Interviewer: The target is a mobile element protein from Marinobacterium, and the sequence here may be only one domain of it.
Target sequence: MQFQINRQLELFRIQEDSHLIYRGDQNVIVLRYLQRRVAARPKQLRNHIRRVYLAIKSRDSEHLTGALIDLILVLHGRGRYLINRMLDQSKPLLQPAHLRLMRQVTDSGNIERLRTLSQGESVLSNGGMPLAVAL
Starting binder, a 68-residue minibinder: NDDEEFEFFIEAVPLVKIAEKEKKEKEKVSKKRKKKYKKIKKKMIKAFKSGDKAKAVDLALELLALIL
What does the site on the target look like?

Designer: It is greasy in the middle and positively charged around it. Target residues Leu45, Ile49, Tyr53, Val74, Leu75, Tyr81 and Leu82 offer hydrophobic surface, while Arg23, Lys43, Arg46, Arg78 and Arg85 supply the charge. The binder is a three-helix protein. Its helices 1 and 3 make most of the contacts, and its last residue, Leu68, reaches Ile49 and Tyr53. Everything we discuss, structures and outcomes alike, is a model's prediction; no experiment has checked any of it.

Interviewer: Start with D58E. What is the residue doing beforehand?

Designer: Asp58 sits on the binder's helix 3 and forms a salt bridge with the target's Arg78. The substitution keeps the negative charge and adds a little length. It is predicted to be neutral, so the baseline stays as it is. Glu58 now packs on Arg78, and its side chain hydrogen-bonds to the backbone of Gly79. Binder residues Glu4 and Glu5 pick up salt bridges with Arg78, while Glu11 loses its own with Arg46. Keeping the same charge probably explains why so little changes overall.

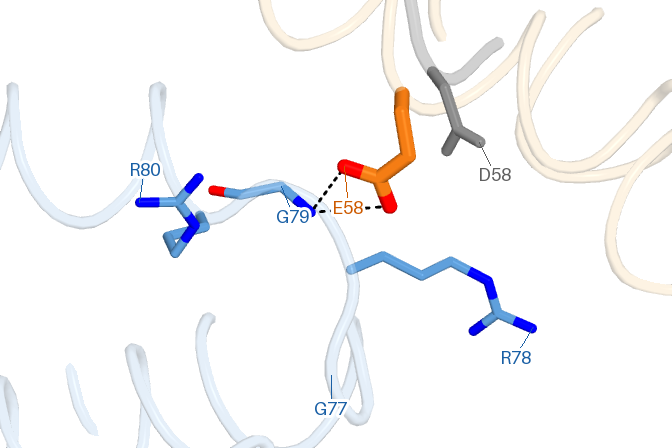
D58E near target residues Gly77, Arg78, Gly79 and Arg80, with the old side chain gray, the new one orange and the target blue. Only one of the repeated predictions is pictured each time, with dashes for its possible hydrogen bonds; the discussion ignores those that don't recur across predictions.

Interviewer: Next is L61F, on the same helix. What does the leucine touch?

Designer: Leu61 packs on the target's Leu75 and Gly79. Phenylalanine is also hydrophobic, but larger and aromatic. With it, the modelled interface improves clearly, and this mutant becomes the new baseline. Phe61 still covers Leu75 and Gly79 and now reaches Leu45 and Leu82 too. Glu4 and Glu5 also gain salt bridges with Arg78, although Glu11 gives up its salt bridge with Arg46. The likely reason is that a bigger hydrophobic side chain covers more of a greasy surface.

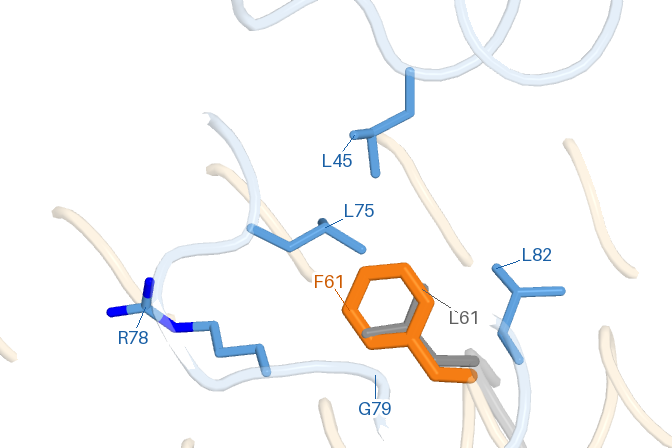
L61F near target residues Leu45, Leu75, Arg78, Gly79 and Leu82.

Interviewer: What about V57M, one turn back along helix 3?

Designer: Val57 lies at the edge of the interface and only grazes Arg78. Methionine is longer and more flexible. Predicted affinity falls sharply, and the baseline is kept. Met57 does pack on Arg78, but Glu4 loses both its packing and its salt bridge there, and Glu7 loses its salt bridge with the target's Lys43. A neutral side chain next to Arg78 may cost more in lost charge pairing than its own contact returns.

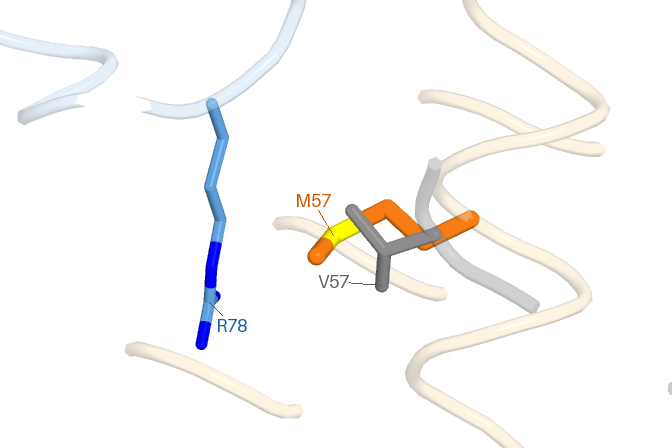
V57M near target residue Arg78.

Interviewer: Then L64Y. Where is that leucine?

Designer: It is further along helix 3, packed on the target's Leu82. Tyrosine is bulkier and carries a hydroxyl group. The substitution is predicted to be strongly deleterious, so Leu64 stays. The model no longer settles on a trustworthy placement for the mutant, which leaves no new contacts to read. My inference is that the space beside Leu82 suits a leucine and not a larger ring.

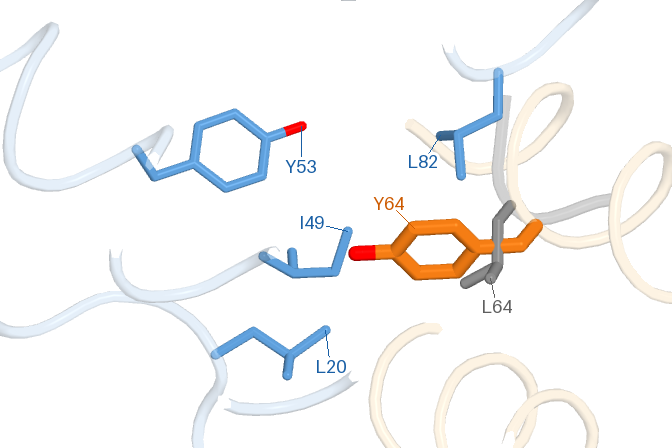
L64Y near target residues Leu20, Ile49, Tyr53 and Leu82.

Interviewer: E22S moves us to helix 1. What does the glutamate contribute?

Designer: Glu22 packs on the target's His19, and its side chain hydrogen-bonds to the backbone of Leu20. Serine is polar too, but much shorter and uncharged. The modelled interaction gets much weaker, and the baseline is unchanged. Ser22 merely brushes His19 and Arg23, and the hydrogen bond is gone. The side chain is probably too short to reach the loop.

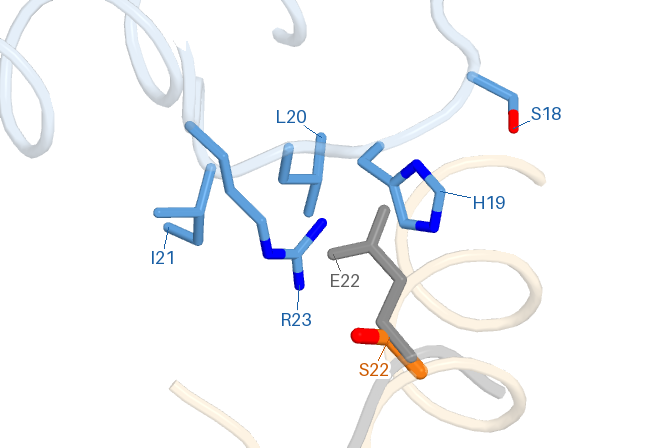
E22S near target residues Ser18, His19, Leu20, Ile21 and Arg23.

Interviewer: L68I is a gentle-looking swap at the very end of the chain. What is at stake there?

Designer: Leu68 packs on the target's Tyr53, and its own backbone hydrogen-bonds to Arg85 and Gln89. Isoleucine has the same size and greasiness, with its branch closer to the backbone. Even so, predicted affinity decreases by a large margin, and Leu68 remains. The mutant has no reliably modelled position, so its contacts cannot be compared. The shifted branch may fit this spot poorly, but the model does not show how.

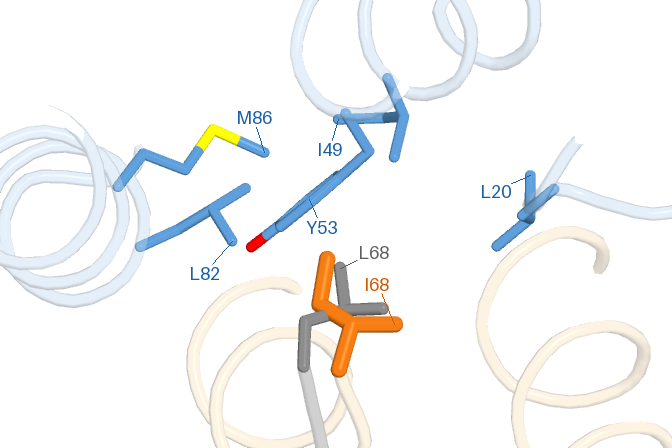
L68I near target residues Leu20, Ile49, Tyr53, Leu82 and Met86.

Interviewer: Now F61S, back at the position that holds phenylalanine in the baseline.

Designer: Phe61 packs on Leu45, Leu75, Gly79 and Leu82 of the target. Serine is small and polar. The modelled interface deteriorates badly, and the baseline keeps its phenylalanine. No dependable pose emerges for the mutant. Taking a large aromatic group out of a hydrophobic patch is the likely cause.

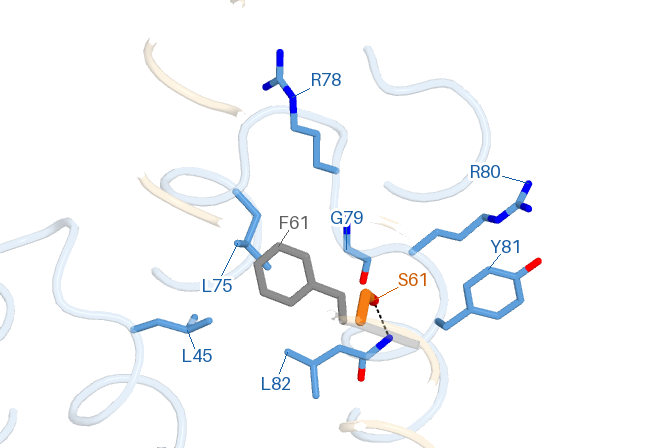
F61S near target residues Leu45, Leu75, Arg78, Gly79, Arg80, Tyr81 and Leu82.

Interviewer: L68E puts a charge at the chain's end. There are arginines on this target, so does it help?

Designer: Leu68 is still the residue packed on Tyr53, with its backbone bonded to Arg85 and Gln89. Glutamate could in principle pair with a nearby arginine. Instead, the substitution is predicted to be highly deleterious, and the baseline stands. The model again fails to place the mutant with confidence, and no such pairing can be read from it. A charged group probably sits badly where leucine meets Tyr53.

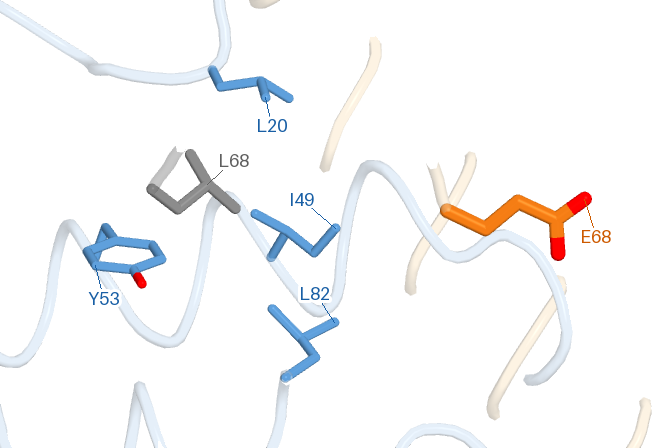
L68E, laid onto the earlier design's pose, near target residues Leu20, Ile49, Tyr53 and Leu82.

Interviewer: E22D keeps the charge that serine removes. How does it do?

Designer: The glutamate it replaces packs on His19 and bonds to the backbone of Leu20. Aspartate has the same charge on a shorter side chain. Predicted affinity still falls a long way, and Glu22 is retained. Yet the contacts look healthy: Asp22 hydrogen-bonds to His19 and to the backbone of Leu20 and Ile21, while binder residue Ile18 newly packs on His19 and Leu20. The contacts do not explain this result.

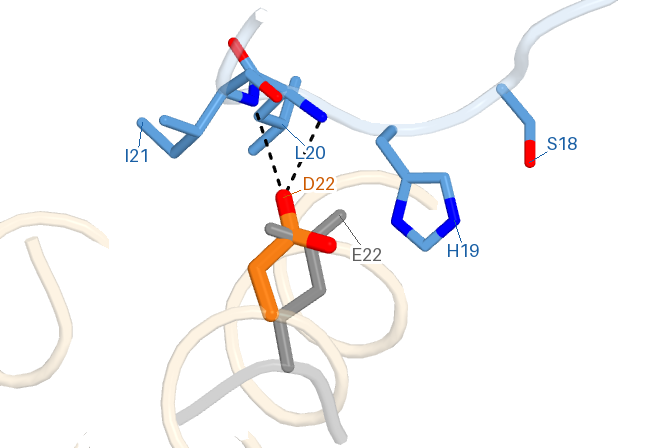
E22D near target residues Ser18, His19, Leu20 and Ile21.

Interviewer: E5Q is nearly the same shape as the original. What does Glu5 do?

Designer: It lies near the start of helix 1, packing on Arg78 and forming a salt bridge with it. Glutamine matches its size but has no charge. The substitution is predicted to be deleterious, plainly though not drastically, and the baseline holds. Gln5 keeps no steady contact with the target. Glu4 also lets go of Arg78, though Asp58 forms a salt bridge there. Losing the negative charge opposite an arginine is the probable reason.

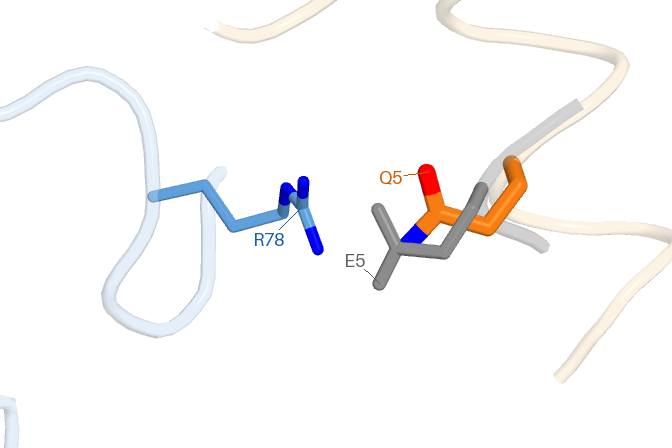
E5Q near target residue Arg78.

Interviewer: And E22W, a large aromatic at the loop-facing position?

Designer: It replaces the same glutamate contacts with His19 and the backbone of Leu20. Tryptophan is far bulkier and cannot carry the negative charge. The modelled interaction becomes much weaker, so the baseline does not move. Trp22 packs on Ile21 but loses the contacts with His19 and Leu20. Glu25 gains a salt bridge with the target's Arg23, which does not rescue the mutant. Bulk seems a poor substitute for glutamate's hydrogen bond here.

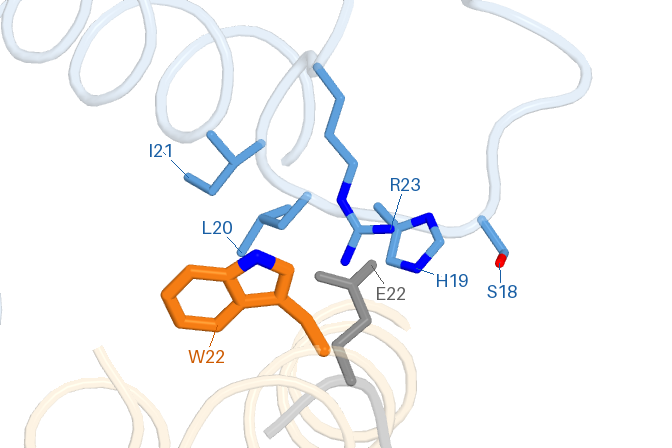
E22W near target residues Ser18, His19, Leu20, Ile21 and Arg23.

Interviewer: The next mutant combines E62N and L64N. What do the two residues touch?

Designer: Glu62 packs on the target's Tyr81, and Leu64 packs on Leu82. Both become asparagine, which is polar and uncharged. Together they are predicted to be severely deleterious, and neither is carried forward. The pose is too uncertain to give contacts. Putting a polar group against Leu82 is a plausible cause, but the pair cannot be separated.

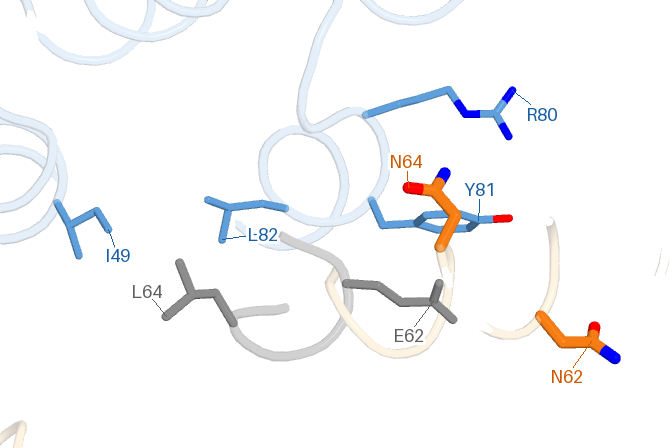
E62N and L64N, laid onto the earlier design's pose, near target residues Ile49, Arg80, Tyr81 and Leu82.

Interviewer: E5D returns to position 5, this time keeping the charge. What follows?

Designer: Glu5 both packs on Arg78 and forms a salt bridge with it, and aspartate is one carbon shorter. Predicted affinity rises, and this mutant becomes the new baseline. Asp5 holds the salt bridge but no longer packs on Arg78. Phe8 now also packs on Lys43 and Val74, and Glu11 on Gln44, while Glu7 loses its salt bridge with Lys43. The retained charge fits the result, and the extra contacts nearby may account for the gain.

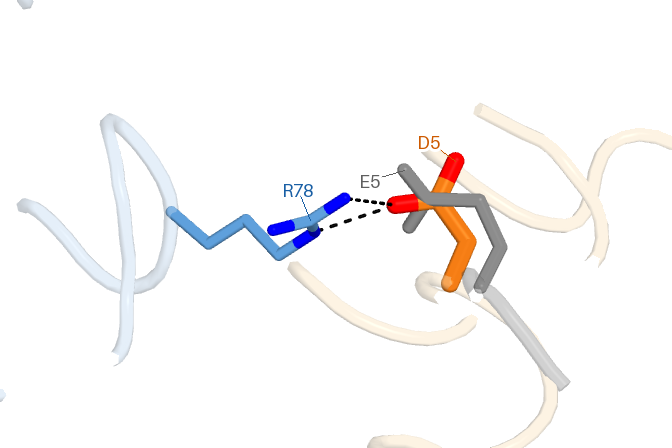
E5D near target residue Arg78.

Interviewer: Next come N1M and A65R together. Where are they?

Designer: Asn1, at the chain's start, hardly meets Arg78. Ala65, on helix 3, packs on Tyr81, Leu82 and Arg85. The pair sends predicted affinity down steeply, and the baseline keeps both original residues. The mutant has no settled pose. Arginine is large and positive, and it would sit near the target's own Arg85, so A65R is the likelier culprit, though nothing here isolates it.

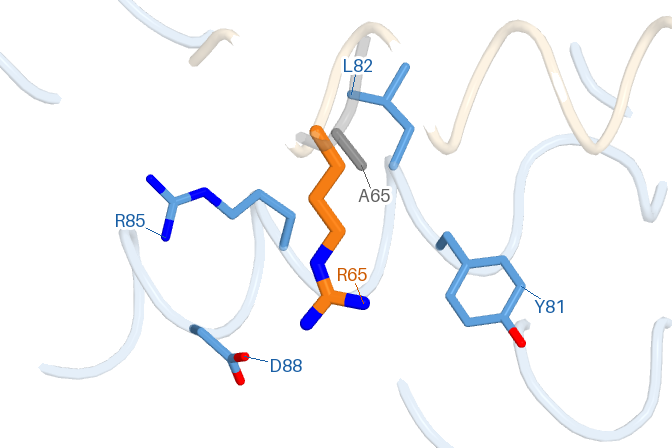
A65R, laid onto the earlier design's pose, near target residues Tyr81, Leu82, Arg85 and Asp88.

Interviewer: N1S comes with K41H. Do these residues contact the target at all?

Designer: Barely. Asn1 skims Arg78, and Lys41, on helix 2, has no steady contact. Even so, the modelled interface improves, and both substitutions enter the baseline. Ser1 touches Arg78 as lightly as before, His41 touches nothing, and Phe61 even loses a contact with Arg78. The contacts offer no explanation, and the gain cannot be assigned to either change.

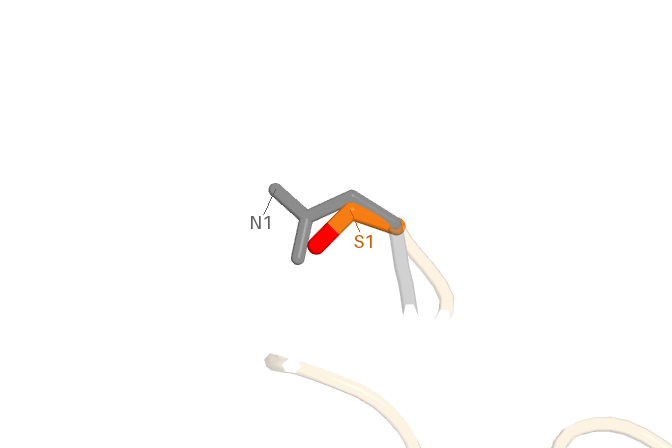
N1S, with no target residue close enough to be drawn.

Interviewer: Then F8Y with K26A, both on helix 1.

Designer: Phe8 packs on Leu45, Val74, Leu75 and Arg78. Lys26 sits close to Arg23, a pairing of like charges. The combination is predicted to be strongly deleterious, and the baseline is kept. Tyr8 gains a side-chain hydrogen bond to the backbone of Val74 but no longer packs on Leu45 or Val74, and Ala26 just grazes Arg23. Glu4 loses its salt bridge with Lys43, and Asp58 its bond to the backbone of Gly79. Less greasy packing by residue 8 may contribute, but the two effects stay tangled.

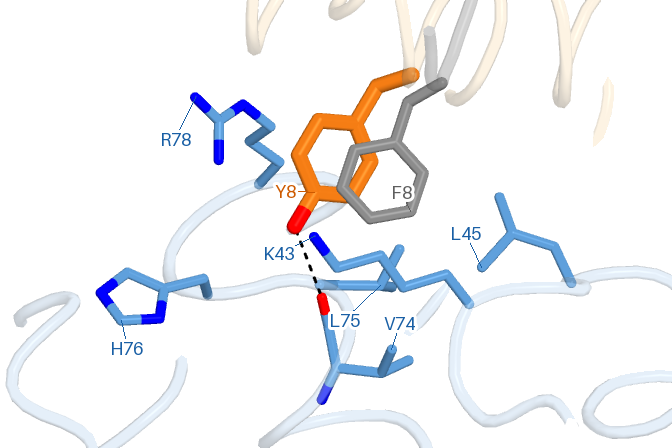
F8Y near target residues Lys43, Leu45, Val74, Leu75, His76 and Arg78.

Interviewer: And L15K with A65S?

Designer: Leu15, on helix 1, packs on Leu45 and Arg46, and Ala65 packs on Tyr81, Leu82 and Arg85. Predicted affinity drops heavily, and the baseline stays put. Again the model gives no reliable pose. Lysine brings a positive charge towards the target's Arg46, which is a reasonable suspect, but serine's share is unknown.

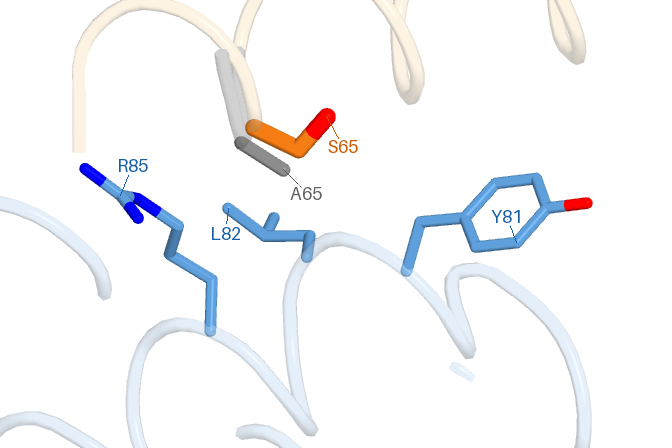
A65S near target residues Tyr81, Leu82 and Arg85.

Interviewer: So which design ends up on top?

Designer: The last baseline, which carries L61F, E5D, N1S and K41H. Its predicted affinity is far above that of the starting binder, and its interface is modelled with confidence.
Final design: SDDEDFEFFIEAVPLVKIAEKEKKEKEKVSKKRKKKYKKIHKKMIKAFKSGDKAKAVDLAFELLALIL

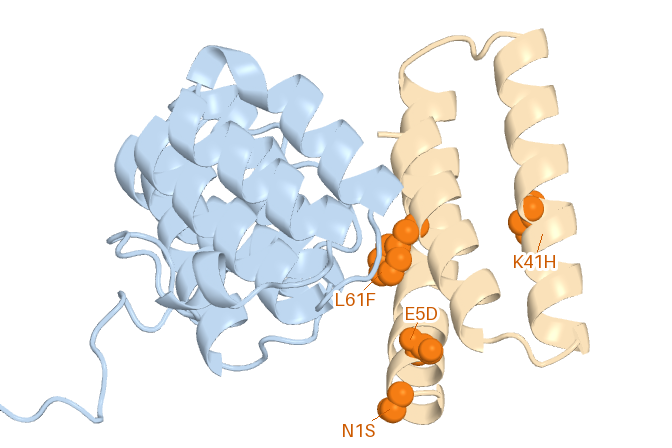
The whole final complex, with the target pale blue, the binder pale orange and the side chains that differ from the start shown as orange spheres.

Interviewer: What does this target want from a binder?

Designer: The predictions favor a hydrophobic core with negative charge at its edge. At position 61, a large aromatic does best: phenylalanine beats leucine, and serine fails. Leucine is favored at 64 and 68, where even tyrosine and isoleucine, respectively, are predicted to do badly. Phe8, Leu15 and Ala65 also pack on the target and look worth keeping, but they are only tested alongside other changes.

Around Arg78, acidic side chains pay off. Position 5 needs its charge and prefers aspartate to glutamate, while position 58 accepts either, at least in the starting design. Methionine at 57 is best avoided. Position 22 wants glutamate specifically, since serine, aspartate and tryptophan all fare far worse, and contacts alone do not tell us why aspartate does.

The broader lesson is to avoid polar groups against the greasy patch and added positive charge near the target's arginines, though the evidence on positive charge comes only from paired changes. And a new contact is no guarantee: V57M and E22W each gain one and still lose predicted affinity.